# Minibinder against a Rhodocyclales DUF2478 domain protein

The binder covered a patch built from three parts of the target: the flexible start of the chain, a largely nonpolar helix face, and a later stretch where an aromatic residue sits close to acidic ones. The target was a DUF2478 domain-containing protein from Rhodocyclales, and the binder was an 87-residue helical minibinder. All structures and rankings on this page were computed; none was measured in the laboratory.

Target sequence: MTAQTIAALVYDLETNPTPVLVEVAARLRARGVPLVGALQHDLGPKETCGMELEVLPSGTRLPMSQDLGPGSNACRLDPAAMAEASALVSQAIDAGAELALFNKFGAQEVAGEGLRDEMVAAVMAGIPMLTTVAERFVGEWTEFTGGETTLLACTVEDAIAWWDRLER

Starting design: MSYTREEVLELIERQKRANENAPPVVKAQIERLKRAVEELPEAVAELFDILAEFLERNADGLLSPEAIRELRELAERADRAVRRARR

Computed backbone of the complex, before any changes:
Amino acid sequence: MTAQTIAALVYDLETNPTPVLVEVAARLRARGVPLVGALQHDLGPKETCGMELEVLPSGTRLPMSQDLGPGSNACRLDPAAMAEASALVSQAIDAGAELALFNKFGAQEVAGEGLRDEMVAAVMAGIPMLTTVAERFVGEWTEFTGGETTLLACTVEDAIAWWDRLER
Amino acid sequence: MSYTREEVLELIERQKRANENAPPVVKAQIERLKRAVEELPEAVAELFDILAEFLERNADGLLSPEAIRELRELAERADRAVRRARR
């Protein structure tokens, strides 16, 4: 029985998953692992949104904007930036990689938007995938994957251990 | 019993129809398997038989949790066979 090729770092309200995934990417890149996908970066405490999305492997950075609608503080790419992210990630998947990193499976992905289609494309290409999932969305993540997923504590150690089991 | 590529592809299409409402990752694994079978060399005839037996065993509806795991493992095995043939 082989290790599951789809994993999620599960985080609660007190945990910021962004630095964890950034560090995982840095360590795997230093080991020469070809990465594809999208990685969120925090820009600092003074920005309205304070985030940008990096597309891997090119390193293209796309700014995120705060959704200003009633009751929303979510950061999102505008439609043109979203189209650019989608195209770049799709091209990188077609070119091949050893691991797909997606910043999160969140409200947009639950709704059928965001980078959900690119996650499906990575699976179709046979590329293992790691993302982050808030505890409240674990049910939706389990439904999306058909249960063929490993849920990990949101730590660099657990992500690297999972990757090491795949490399064996 | 020896299955041809064409017979396996027909079984895969039947599986796709039976799993039209399956989870997206499951549907992606079925499509991945299809792509691999399209590229497998005829020299791996035993793998066609293994795939056909799985597909027939699971023909009647949505794949069970055990079958979903087996599908992923078979898709991986088929991908490896395609890569070895390309060297």

Two binder helices made the contacts. On helix 2 and the loop before it, P23 touched the target's G146, P24 touched F144, and V25 reached I6, V123, F144 and T145. Further along, A28 and Q29 met V123, E31 met M124, and R32 met M124 and G126. On helix 4, I68, R69 and R72 lay against E148, while R72 and E73 hydrogen-bonded to the target's first residues. The starting design was the first current lead. A variant replaced the lead only if it ranked higher.

## 1. E76S

This substitution replaced a charged glutamate on helix 4 with a small, polar serine. E76 had only brushed the target's T2 and T5. The variant ranked level with the current lead, which stayed in place. S76 had no lasting contact with the target, and the side-chain hydrogen bonds from R72 to the backbone of A3 and from E73 to the backbone of T2 disappeared. E76 probably contributed little here.

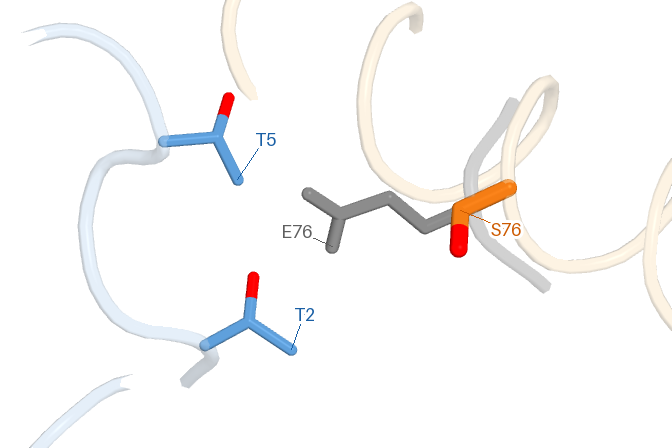
E76S, with the old side chain in gray, the new one in orange and the target's T2 and T5 in blue. The close-ups each come from a single predicted structure, whose polar contacts are dashed; the discussion ignores those that don't recur across predictions.

## 2. R32F

On helix 2, the positively charged R32 lay against the target's M124 and G126. The substitution put a nonpolar aromatic ring there. The modelled interface neither improved nor deteriorated noticeably, so R32 was kept. F32 touched M124, A125 and G126, and the binder's R35 now reached M124. In exchange, R69 lost M1, and R72 lost its hydrogen bonds to T2 and to the backbone of A3. The added nonpolar contact may have offset the lost polar ones.

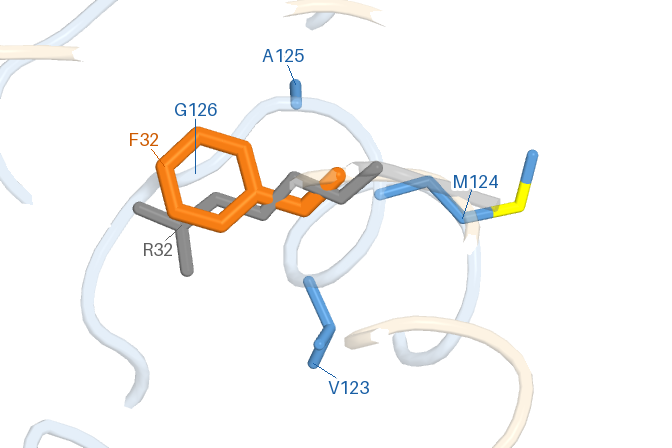
R32F beside the target's V123, M124, A125 and G126.

## 3. P23Q and I68N

Two nonpolar residues became polar amides. P23, in the loop before helix 2, had touched the target's G146, and I68 on helix 4 had touched E148. The pair was a poorer predicted binder than the current lead and was dropped. Q23 touched E143 and G146, the N68 side chain hydrogen-bonded to the backbone of G146, and R69 made a hydrogen bond to E148 through its own backbone. R72 no longer lay against E148, and E73 lost its bond to the backbone of T2. The likely cost was lost nonpolar surface, though the two substitutions cannot be separated.

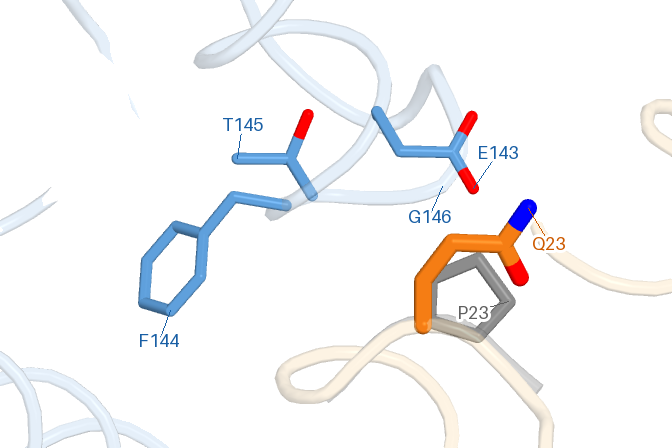
P23Q beside the target's E143, F144, T145 and G146.

## 4. K34R and E42R

K34 on helix 2 and E42 in the loop after it both became arginine. The first substitution kept a positive charge, while the second reversed a negative one. Neither original residue had a lasting contact with the target. Predicted binding was essentially unchanged, and neither substitution was carried forward. Both arginines also stayed clear of the target, which probably explains the small effect.

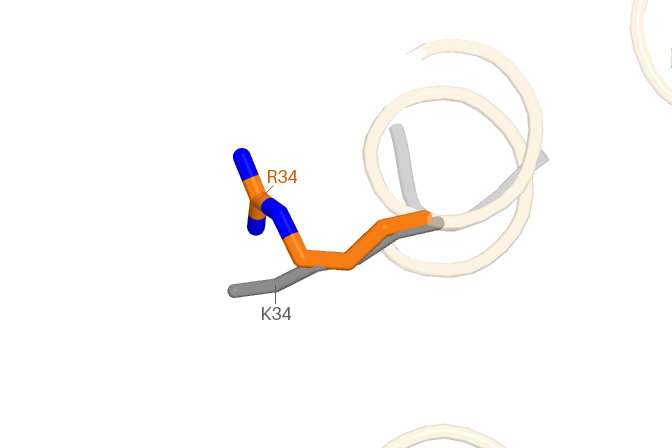
K34R, with no target residue close enough to be drawn.

## 5. P24V

P24, at the start of helix 2, had touched the target's F144. Valine is also nonpolar, but it lacks proline's rigid ring. The variant ranked far lower than the current lead, and P24 stayed. The prediction did not settle on a dependable arrangement at the interface, so new contacts could not be read. The loss of proline's stiffness may have mattered, but the contacts do not show why.

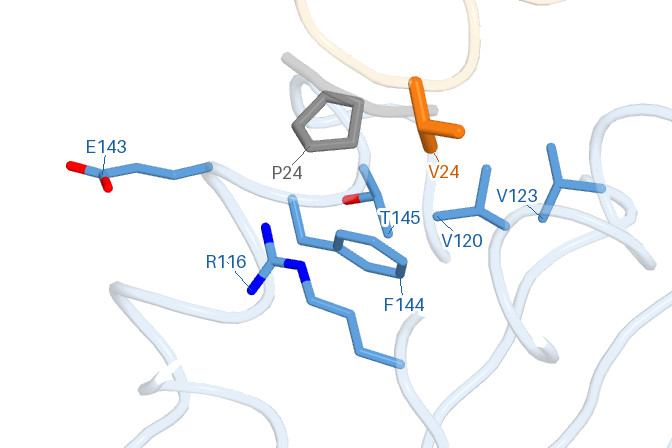
P24V beside the target's R116, V120, V123, E143, F144 and T145.

## 6. V25I and E76D

V25 sat in the nonpolar part of the site, against the target's I6, V123, F144 and T145, and shared a backbone-to-backbone hydrogen bond with F144. Isoleucine is slightly larger. In the same variant, E76, which had brushed T2 and T5, became the shorter acid aspartate. By the score, the result was a tie, and the lead did not change. I25 gained V120 but lost I6, keeping its other contacts and the backbone bond. D76 only grazed T5, and E73 lost its bond to the backbone of T2. Gains and losses may have balanced.

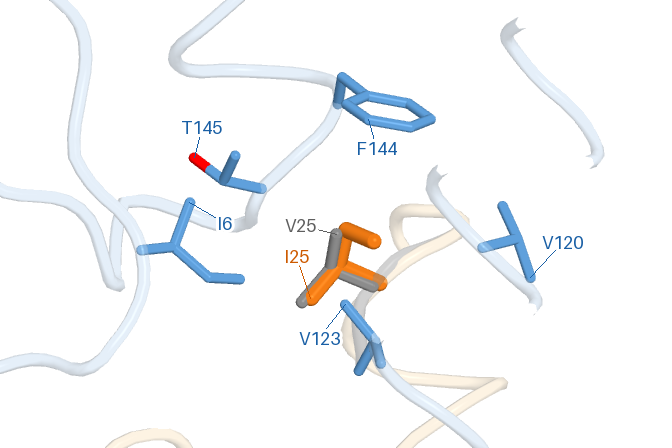
V25I beside the target's I6, V120, V123, F144 and T145.

## 7. R69D and R72E

Two arginines on helix 4 became acids. R69 had touched the target's M1 and E148. R72 had formed a salt bridge with E148 and hydrogen-bonded to T2 and to the backbone of T2 and A3. Predicted binding was weaker, and both arginines were retained. No reliable interface emerged from the model. The likely reason is charge: acids in these places would be expected to repel E148 rather than attract it. The variant does not show how much each substitution contributed.

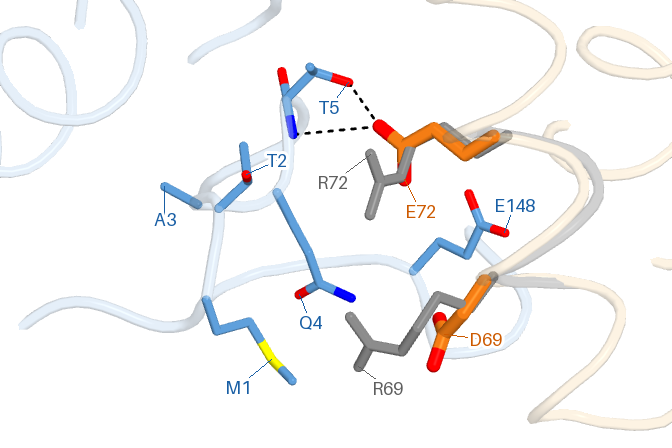
R72E and R69D beside the target's M1, T2, A3, Q4, T5 and E148.

## 8. E31Y and I68L

E31 on helix 2 had touched the target's M124, and I68 on helix 4 had touched E148. The first became an aromatic tyrosine, the second a similarly sized nonpolar leucine. The variant came out even with the current lead, so neither substitution was adopted. Y31 still met M124, and L68 touched G146 as well as E148. P23 gained E143 and F144, and A28 gained M124. Against that, V25 lost I6, R32 lost M124, and R72 lost its hydrogen bond to T2. These shifts may have cancelled out.

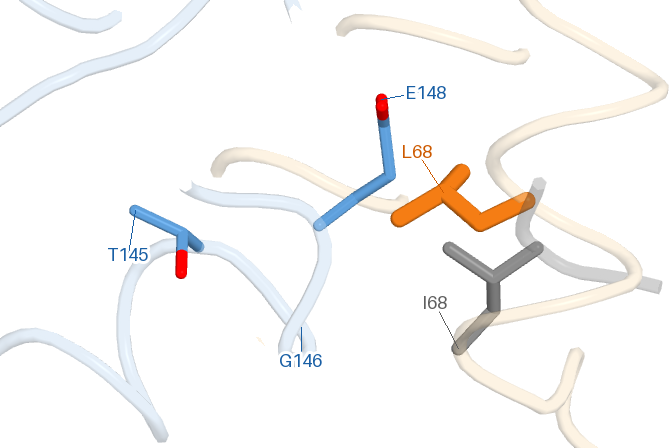
I68L beside the target's T145, G146 and E148.

## 9. A28M

A28 lay on helix 2 against the target's V123. Methionine kept the position nonpolar but made the side chain much longer. The modelled interface deteriorated severely, and alanine stayed. The prediction gave no trustworthy placement for M28. The probable reason is size, with too little room for a long side chain.

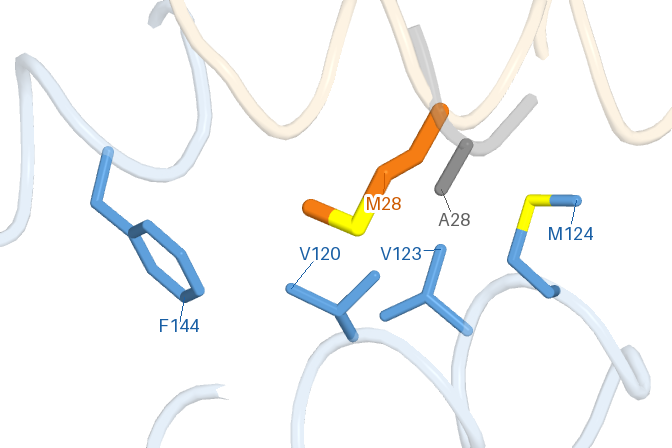
A28M beside the target's V120, V123, M124 and F144.

## 10. V25L

This substitution returned to V25, which touched the target's I6, V123, F144 and T145 and shared a backbone hydrogen bond with F144. Leucine is larger and equally nonpolar. The variant was a better predicted binder and became the current lead, carrying V25L forward. L25 kept every earlier contact, including the backbone bond, and added V120. The extra nonpolar contact is a plausible reason for the gain.

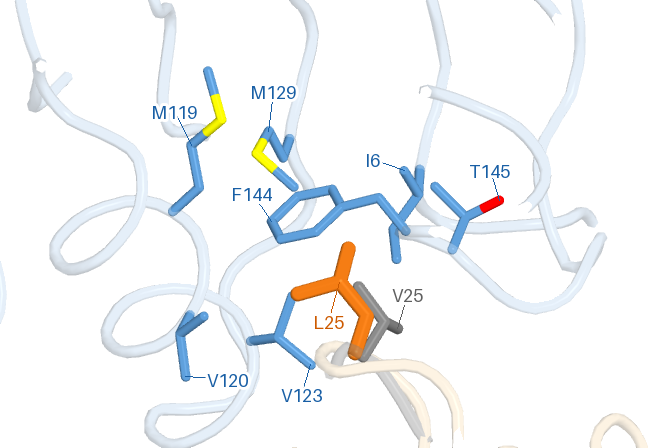
V25L beside the target's I6, M119, V120, V123, M129, F144 and T145.

## 11. R32E

In the current lead, R32 again touched the target's M124 and G126. Glutamate reversed its charge. The variant was far inferior by the score, and arginine remained. No dependable contacts could be read for E32. Because phenylalanine had been tolerated here, losing the positive charge is unlikely to be the whole story; the introduced negative charge was probably the problem.

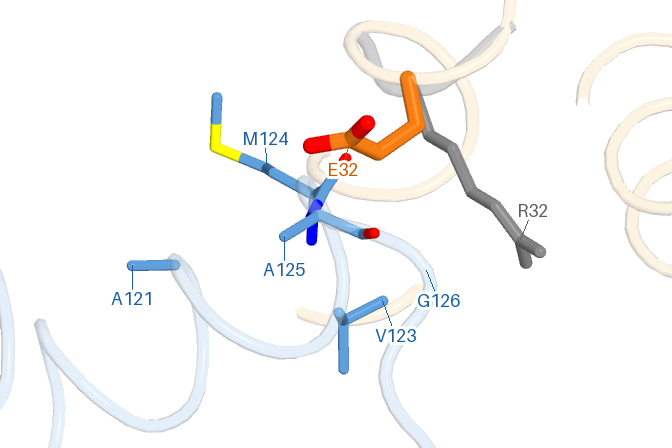
R32E laid onto the earlier design's pose, beside the target's A121, V123, M124, A125 and G126.

## 12. L25I and Q29Y

L25 touched the target's I6, V120, V123, F144 and T145, and Q29, one helical turn further on, touched V123. They became isoleucine and the bulky aromatic tyrosine. The pair ranked lower, leaving the lead unchanged. I25 kept all of L25's contacts and the backbone bond to F144. Y29 touched V123 and E148, and the R32 side chain gained a hydrogen bond to the backbone of V123. The contacts therefore do not explain the drop, nor do they show which substitution caused it.

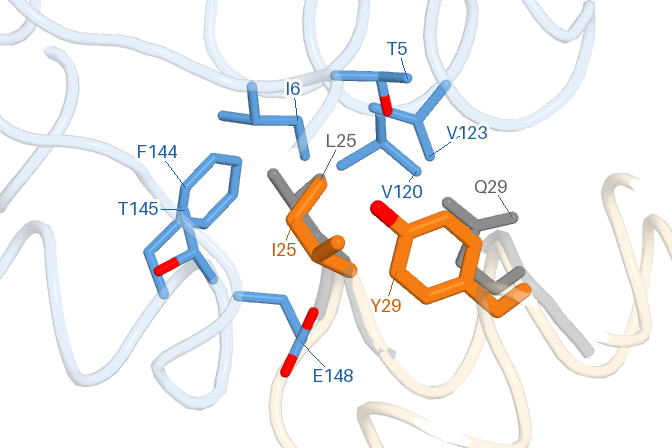
L25I and Q29Y beside the target's T5, I6, V120, V123, F144, T145 and E148.

## 13. E31V and A75G

E31 touched the target's M124, while A75 on helix 4 had no lasting contact. The variant replaced the first with nonpolar valine and the second with glycine, the smallest residue. The modelled interface improved, and both substitutions joined V25L in the current lead. V31 still met M124, R35 now reached M124 too, and R72 gained T5. G75 remained clear of the target. A nonpolar side chain suits M124 better than a charged one, which may have helped, but A75G could also have contributed.

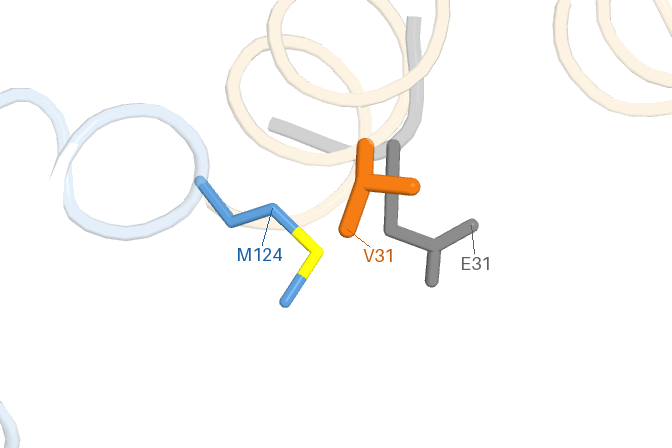
E31V beside the target's M124.

## 14. R35Y

R35 on helix 2 touched the target's M124 in the new lead. Tyrosine replaced its positive charge with an aromatic ring. Predicted binding weakened, and R35 was kept. Y35 still touched M124, so the listed contacts do not account for the result.

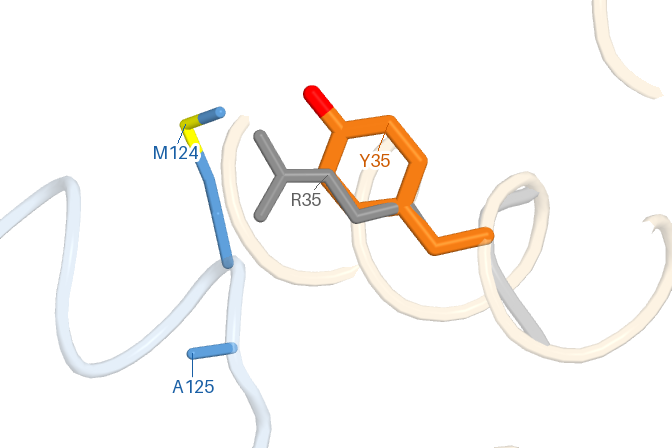
R35Y beside the target's M124 and A125.

## 15. D79V

D79, on helix 4, only skimmed the target's G126. The substitution exchanged its negative charge for a nonpolar side chain. The variant was a much poorer predicted binder, and D79 stayed. V79 skimmed G126 in the same way, but Q29 lost V123 and R72 lost T5. Those losses fit the drop without explaining how position 79 caused them.

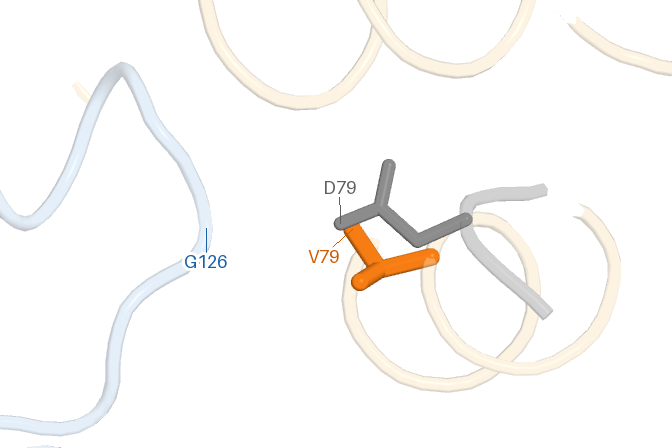
D79V beside the target's G126.

## 16. Q29F

Q29 touched the target's V123. Phenylalanine is bulkier, aromatic and nonpolar. The variant ranked far lower, and glutamine was retained. F29 met M124 instead of V123, while R35 lost M124 and R72 lost T5. The larger ring probably fitted poorly and disturbed its neighbors.

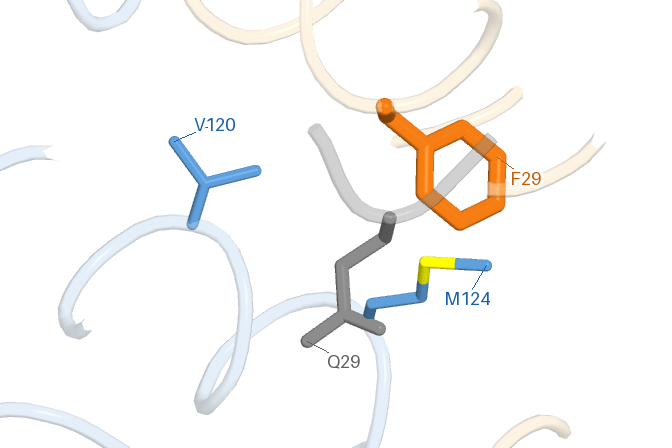
Q29F, with the old binder laid onto the new pose, beside the target's V120 and M124.

## The final design

The overall best was the lead from variant 13, carrying V25L, E31V and A75G. It ranked far higher than the starting design, with a confidently modelled interface.

Final design: MSYTREEVLELIERQKRANENAPPLVKAQIVRLKRAVEELPEAVAELFDILAEFLERNADGLLSPEAIRELRELGERADRAVRRARR

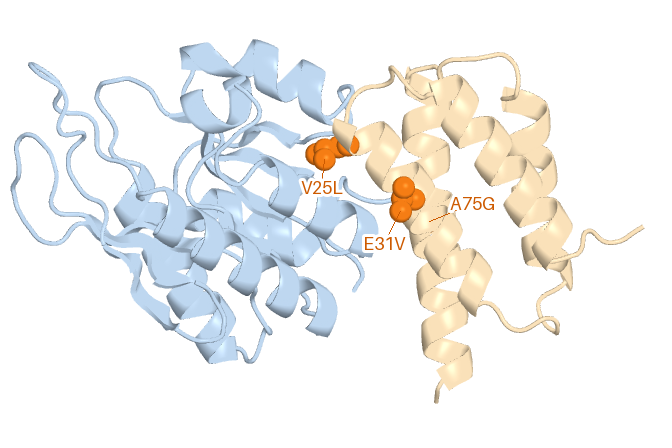
The whole final complex, with the target in pale blue, the binder in pale orange and the side chains that differ from the start as orange spheres.

## What this target wants from a binder

The predictions favored a nonpolar helix 2 face against the target's V120, V123, M124 and F144. Leucine was the best residue tried at 25. Position 28 favored small alanine over methionine, and 24 favored proline over valine. Position 29 favored glutamine: phenylalanine ranked far lower, and tyrosine also fell, though alongside L25I. Valine at 31 looked promising, but it was tested only with A75G.

Charge mattered around this core. Arginine and phenylalanine ranked alike at 32, whereas glutamate is best avoided. Arginine was preferred to tyrosine at 35. On helix 4, R69 and R72 suited the target's chain start and E148, and replacing both with acids weakened predicted binding. D79 was worth keeping despite its slight contact.

Nonpolar residues at 23 and 68 were favored over a polar pair, while leucine at 68 was tolerated alongside E31Y. Positions 34, 42 and 76 seemed more forgiving in the starting design. One untested concern remained: the binder's R83 lay near the target's R168, and like charges repel.